# Sequence changes in a nanobody modelled against UPF0147 protein DRN63_01755

The target was UPF0147 protein DRN63_01755, possibly a single domain of it, and the binder was a 126-residue nanobody. All structures and outcomes were computed, with the effect of each change judged from a model of the complex and nothing measured. Residues are numbered sequentially along each chain, not by an antibody scheme.

Target sequence: MVEVKELEEAIKNLSQILEDRTVPRNIKEAVERAKNALEDESKELKVRIDAAIHALEEVSNDPNMPIYTRTQIWSIVSLLESI

Starting design: QVQLVESGGGLVQAGDSLRLSCAASGRTDSILHIAWFRQAPGKEREFVAAINWSTGRTYYADSVRGRFTISKDNAKNTVNLRMNSLKSEDTAIYYCAAQLGSPGGYYGGDDLGFYWGQGTQVTVSS

The predicted pose of the binder on its target:
């Protein structure tokens, strides 16, 4: 299976959000779903990326998301879109 | 390194519409996102809307979805926030903010990762 470097970077950045104790639990749950989607090697890359973006978008309007987490998530979506 | 100038604020009645503009200059080729935030007296600055500079992908806070529209005018390096059905709860100083960088990485700015404009006051009377 060929791994795209941008895919590996996105997974790393998602993992950093999961390790941040200041991020609310519901936001971490969406981030974990996005990471799991990207790691699902049983599916085509386009399907993995679309599922991850969808999971991140579901939480993107949450008023409780810290501003710094918003910048991280927006940057990750931008990275995924560049693949 | 990037300068942002907001305009379009003012005093309006509940139910009215208003359009804010954010003009970007300087290192505009490094902009990844432009966002609008707002801050009411005694409250923390809160997210309103954002747009990806190159792709046009938009993000909205729950409190403004369906009422506010963010858009980019490529010819003028300007991002607009059209605010419809304004409520007294929308009263705040509205700030334009820029995230500079590339996909997957951003740099510079303040502690939150943004370069900020000076703000424009929006007041909605009931």
């Amino acid at each position: 299976m060929v791994e795209v470097k941008e895919l590996e970077e996105a997974i790393k950045n998602l993992s950093q959000i999961l390790e941040d104790r200041t991020v609310p639990r519901n936001i971490k749950e969406a981030v974990e779903r996005a990471k799991n989607a990207l790691e699902d090697e049983s599916k085509e890359l386009k399907v993995r990326i679309d599922a991850a973006i969808h999971a991140l978008e579901e939480v993107s309007n949450d008023p409780n998301m810290p501003i710094y987490t918003r910048t991280q998530i927006w940057s990750i979506v931008s990275l995924l879109e560049s693949i | 390194q990037v300068q942002l100038v907001e305009s379009g604020g003012g005093l309006v009645q509940a139910g009215d519409s208003l359009r804010l503009s954010c003009a970007a200059s300087g290192r505009t080729d490094s902009i990844l996102h432009i966002a609008w935030f707002r801050q009411a007296p005694g409250k923390e600055r809160e997210f309103v809307a954002a747009i990806n500079w190159s792709t046009g992908r938009t993000y909205y806070a729950d409190s403004v979805r369906g009422r506010f529209t963010i858009s980019k005018d490529n010819a003028k390096n300007t991002v607009n926030l059209r605010m419809n059905s304004l409520k007294s709860e929308d009263t705040a100083i509205y700030y334009c903010a820029a995230q500079l960088g590339s996909p997957g990485g951003y740099y510079g700015g303040d502690d939150l990762g943004f370069y900020w404009g000076q703000g424009t006051q929006v007041t909605v009377s009931s």

The starting design lay along a helical stretch of the target, from I67 to S82. Binder residues H33, A35, F47, A50, Y59 and F114 gathered around target W74, while F37, L112 and F114 covered target I67. In CDR2, R57 formed salt bridges with target E57 and E81. CDR3 made hydrogen bonds to target T71 and S75, and framework D62 made them to target N61. Each variant was built from, and compared with, the best design up to that point, called the working design.

1. Q99L and G108P, both in CDR3, made the nanobody more likely to bind, by the model. Q99 had hydrogen-bonded to the backbone of target T71, whereas leucine packed against T71 and W74. A nonpolar side chain plausibly suited the edge of that indole ring, although binder H33 and N52 lost their hydrogen bonds to target S78. Position 108 had no lasting contact before or after, but proline may have stiffened the loop. Both changes entered the working design.

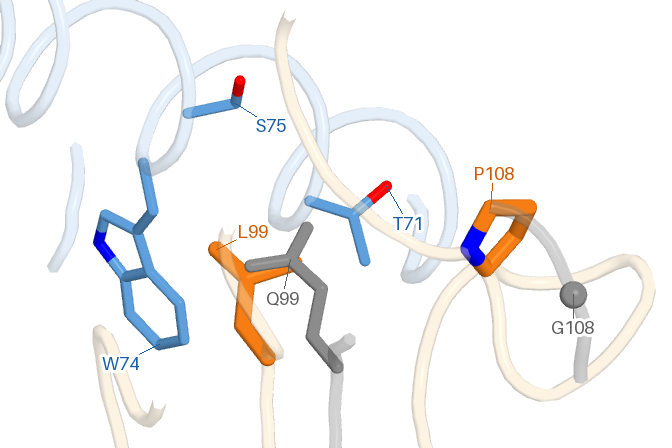
Q99L and G108P near target T71, W74 and S75, with old side chains gray, new ones orange and target residues blue. Here and below, any dashes link polar atoms that lie close in one sampled model; the text follows the consensus of the predictions, so the two can differ.

2. With G104S and Y106G in CDR3, predicted binding became far less likely. Y106 had packed on target T71 and S75 and hydrogen-bonded to T71, and glycine kept none of this. G104 had only grazed target E9, and serine made no stable contact. Because glycine permits backbone angles that other residues resist, the change at 104 may have mattered through loop shape. Neither change was kept.

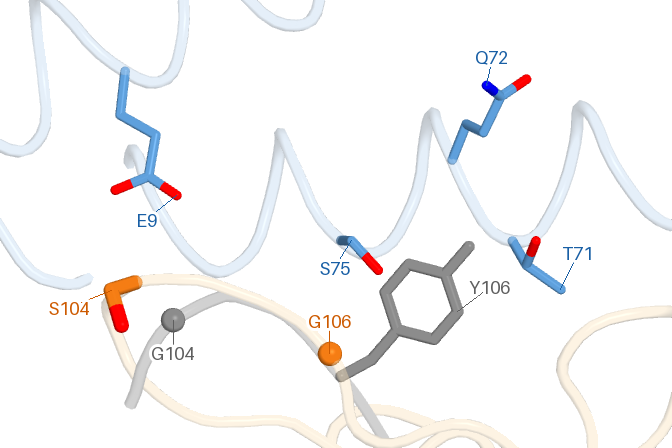
Y106G and G104S beside target E9, T71, Q72 and S75.

3. The CDR3 pair L99P and G104D left the variant much less likely to bind, by the model, and was discarded. No reliable pose emerged, so new contacts could not be read. Proline could have distorted the backbone where leucine had met target T71 and W74, and aspartate would have brought a negative charge near target E9.

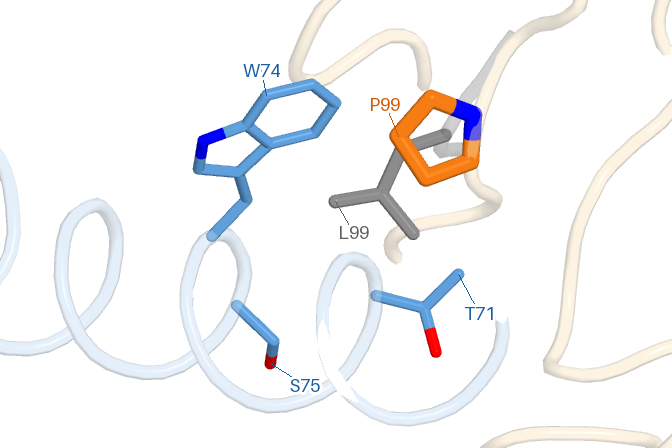
L99P near target T71, W74 and S75, with the two designs superimposed.

4. S54T and Y59W, in CDR2, sharply lowered the modelled likelihood of binding, and both were dropped. S54 had merely brushed target E81, while Y59 had packed on target E57 and S60 and hydrogen-bonded to E57. The larger tryptophan, lacking a hydroxyl, may have fitted that site poorly, but the variant could not be placed with confidence.

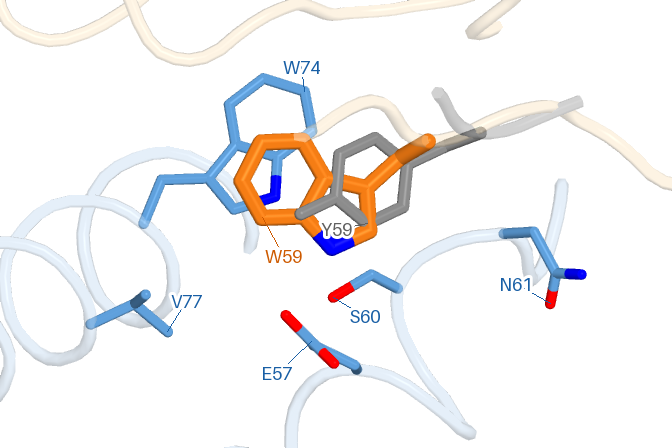
Y59W among target E57, S60, N61, W74 and V77.

5. A variant carrying H33A in CDR1, N52L and T55R in CDR2, and G105Y in CDR3 was more likely to bind, by the model. Position 52 traded a hydrogen bond to target E81 for packing on W74 and V77, a nonpolar patch suited to leucine. Where T55 had scarcely reached E81, arginine lay against it and hydrogen-bonded to its backbone, and binder S54 also gained a hydrogen bond to E81. A33 gave up most of histidine's contact with W74, while position 105 went from a faint touch on target S75 to a backbone hydrogen bond. No change could be credited alone, and all four were carried forward.

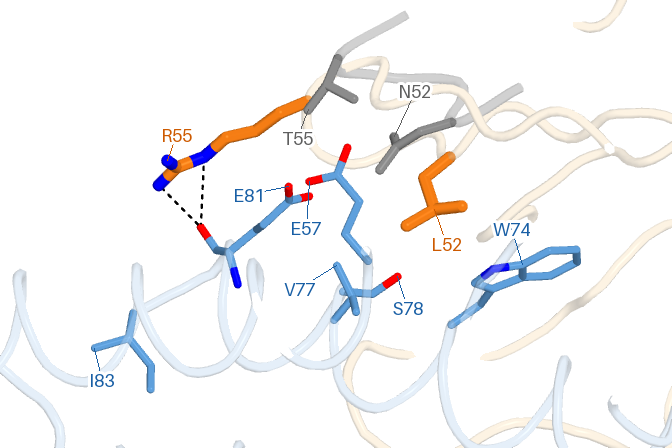
N52L and T55R facing target W74, V77 and E81.

6. The model judged a variant with A35L in CDR1 and L112F in CDR3 far less likely to bind. L35 still packed on target W74, and F112 added target T71 to the I67 contact that leucine had made. Elsewhere, binder F47 left target R70, Y106 stopped packing on T71, and G104 lost its backbone hydrogen bond to target N13. The added bulk may have displaced neighbouring contacts. The working design stood.

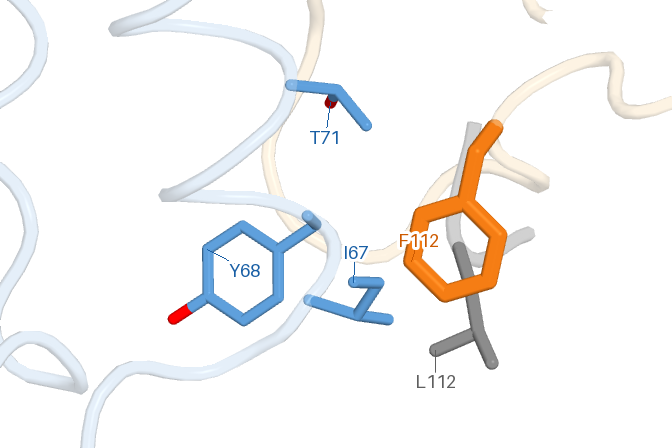
L112F beside target I67, Y68 and T71.

7. L52R in CDR2, together with G104S, Y106P and L112G in CDR3, made binding much less likely in the model. R52 formed salt bridges with target E57 and E81 but no longer packed on W74. Binder R57 and R55 lost their bonds to E81, suggesting competition among the arginines. Positions 104 and 106 lost their contacts, including those to target S75 and T71 respectively, and G112 exchanged packing on target I67 for a backbone hydrogen bond to T71. None of these changes was retained.

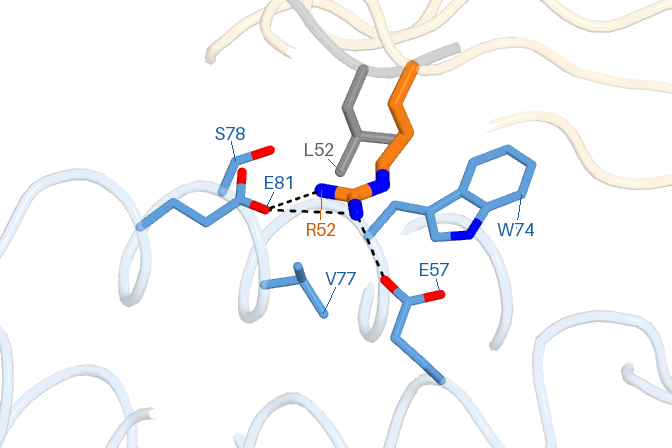
L52R near target E57, W74, V77 and E81.

8. Combining L52E in CDR2 with Y106W in CDR3 gave a variant far less likely to bind, by the model, and it was set aside. Its pose was too uncertain to interpret. Glutamate would have put a negative charge on the nonpolar patch of target W74 and V77, close to acidic E57 and E81. Tryptophan would have needed more room where Y106 had met target T71 and Q72.

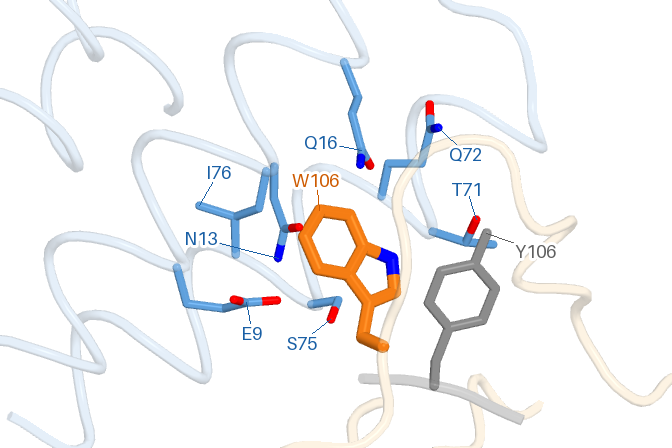
Y106W near target T71, Q72 and S75, with the two designs superimposed.

9. After R57Q in CDR2 and the reversion L99Q in CDR3, the predicted chance of binding fell steeply. R57 had packed on target I53 and paired with E81, but neutral glutamine held no steady contact. Q99 regained its hydrogen bond to the backbone of target T71 and lost leucine's packing on W74. Either loss could have contributed, and the working design kept R57 and L99.

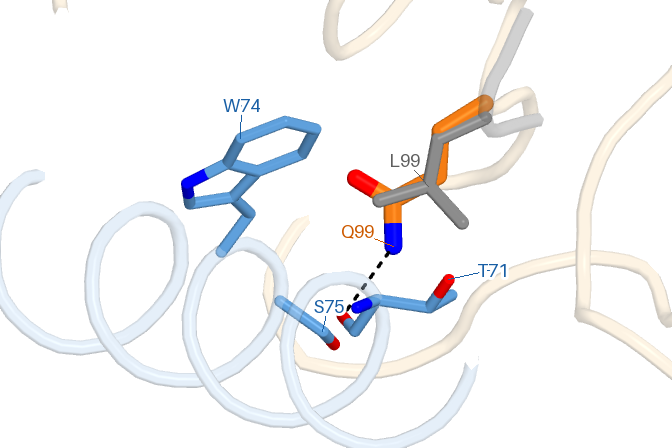
L99Q beside target T71, W74 and S75.

10. Y106G and Y107R, in CDR3, yielded a variant more likely to bind, by the model. Glycine gave up the tyrosine's contacts with target T71 and Q72. Y107 had made no lasting contact, whereas arginine rested against target E9, where its positive charge may have helped. Binder F37 gained packing on target W74, although L112 left target I67. Y106 was thus dispensable in this setting, which cast some suspicion on G104S in variant 2, although the surrounding sequence differed. Both changes joined the working design.

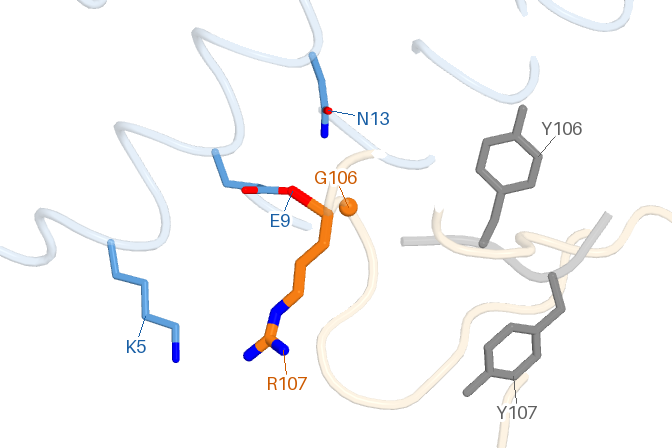
Y106G and Y107R near target K5, E9 and N13, with the two designs superimposed.

11. The CDR2 changes R57S and Y59H greatly reduced the modelled likelihood of binding and were not adopted. Serine only skimmed target E57, replacing arginine's packing on I53 and salt bridge to E81. Histidine packed on target E57 and S60 but lacked tyrosine's contact with W74, which binder F37 also lost. The shorter side chains apparently left both the acidic site and the indole less well served.

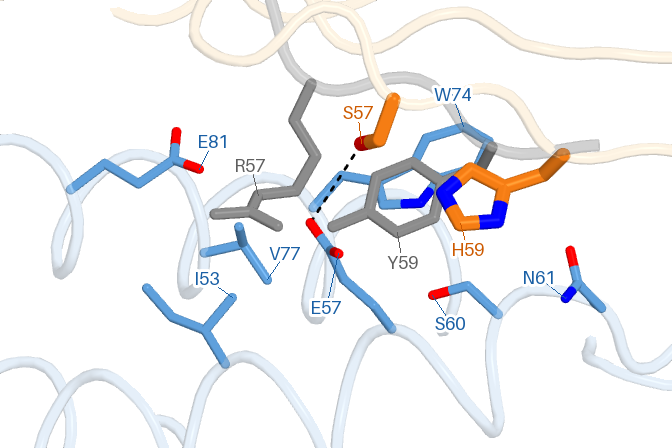
Y59H and R57S among target I53, E57, S60, W74 and E81.

12. With R55K in CDR2 and R107H in CDR3, the nanobody was far less likely to bind, by the model. Lysine still lay against target E81 but lacked arginine's hydrogen bond to its backbone. Histidine, shorter and mostly uncharged, lost the contact with target E9. Binder F37 and W116 also came away from target W74 and I67, respectively. Arginine's reach and hydrogen-bond donors may have mattered at either position, and both arginines stayed.

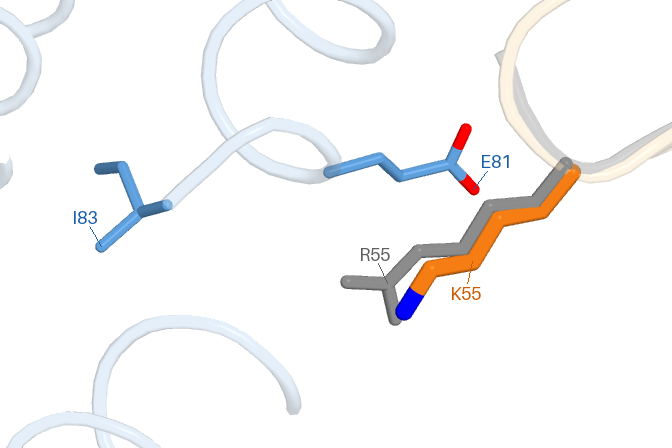
R55K beside target E81 and I83.

13. L32M in CDR1 and G106T in CDR3 made predicted binding less likely. Methionine packed on target S75 and S78, which leucine had hardly touched. Threonine lightly met target N13, Q16, Q72 and S75, where glycine had made no steady contact. Binder P108 gained target Q16, while F37 lost target W74. The contacts did not clearly explain the outcome, and the working design was unchanged.

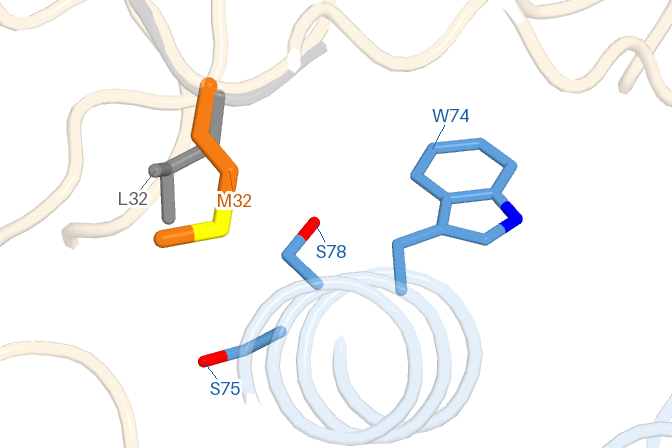
L32M near target W74, S75 and S78.

14. Binding was far less likely, by the model, once R57G was introduced in CDR2 and G106D in CDR3. The variant had no dependable pose and was abandoned. Glycine removed the side chain that had spanned target I53 and E81, while aspartate added a negative charge to a loop lying near target E9.

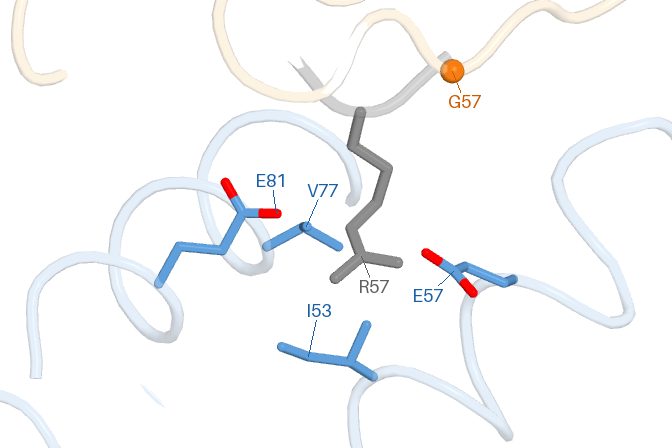
R57G near target I53, E57, V77 and E81.

15. S54R and Y59N, in CDR2, lowered the modelled chance of binding. Arginine packed on target E81 and S82 but lost serine's hydrogen bond to E81. Asparagine kept the contact with target S60 and replaced ring packing on W74 with a hydrogen bond. These exchanges may have been poor compensation for what serine and tyrosine supplied, and neither was carried forward.

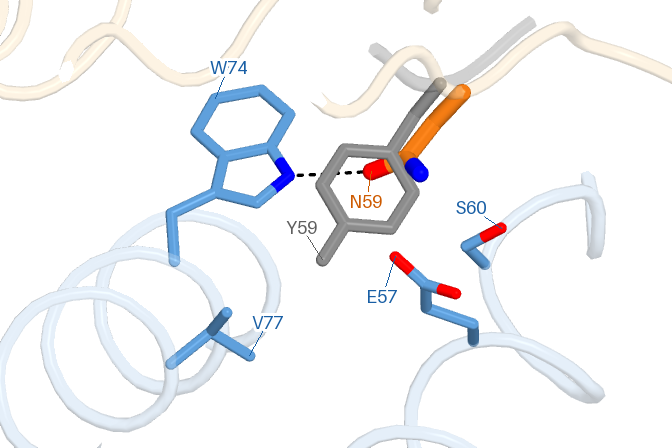
Y59N beside target E57, S60, W74 and V77.

16. L32E and A33L in CDR1, with S54M and R57F in CDR2, left the design much less likely to bind, by the model. No trustworthy pose was obtained. Methionine and phenylalanine could not have supplied the earlier hydrogen bond and salt bridge to target E81. The other changes put charge near target S75 and S78 and bulk near W74, but their effects could not be separated. All four were discarded.

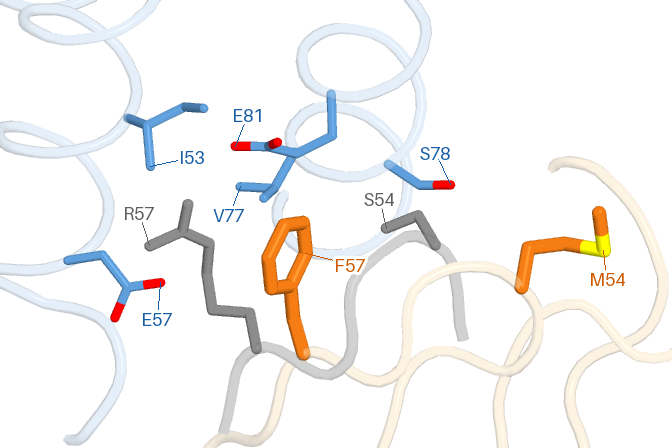
R57F and S54M near target I53, E57, V77 and E81.

The best design overall was variant 10, carrying H33A, N52L, T55R, Q99L, G105Y, Y106G, Y107R and G108P. By the model, it was far more likely to bind than the starting design, and its interface was predicted with confidence.

Final design: QVQLVESGGGLVQAGDSLRLSCAASGRTDSILAIAWFRQAPGKEREFVAAILWSRGRTYYADSVRGRFTISKDNAKNTVNLRMNSLKSEDTAIYYCAALLGSPGYGRPGDDLGFYWGQGTQVTVSS

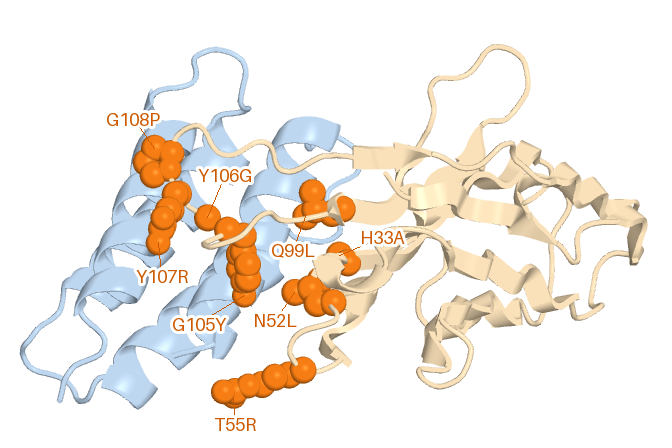
The final complex, with the target pale blue, the binder pale orange and the side chains that differ from the start as orange spheres.

The predictions favored a nonpolar enclosure for target W74, built from small residues at binder positions 35 and 50, leucines at 52 and 99, and the rings of F37, F47, Y59 and F114. Binder F37, F114 and W116 covered target I67, and Y105 packed on target L79. Around this core, the model preferred hydrogen-bond donors and positive charge facing acidic residues: S54, R55 and R57 at target E81, and R107 at target E9. Binder D62 maintained a hydrogen bond to target N61.

Because changes always came in groups, the cautions remained inferences. Every variant that replaced binder R57 or G104 was far less likely to bind, by the model, and every replacement of Y59 accompanied a decline. The predictions also disfavored charge at binder position 52, added bulk at 35 and 112 together, and acidic residues in CDR1 or CDR3. Extra contacts alone were no guide, and the favored designs combined nonpolar packing on target W74 with polar partners for target E81.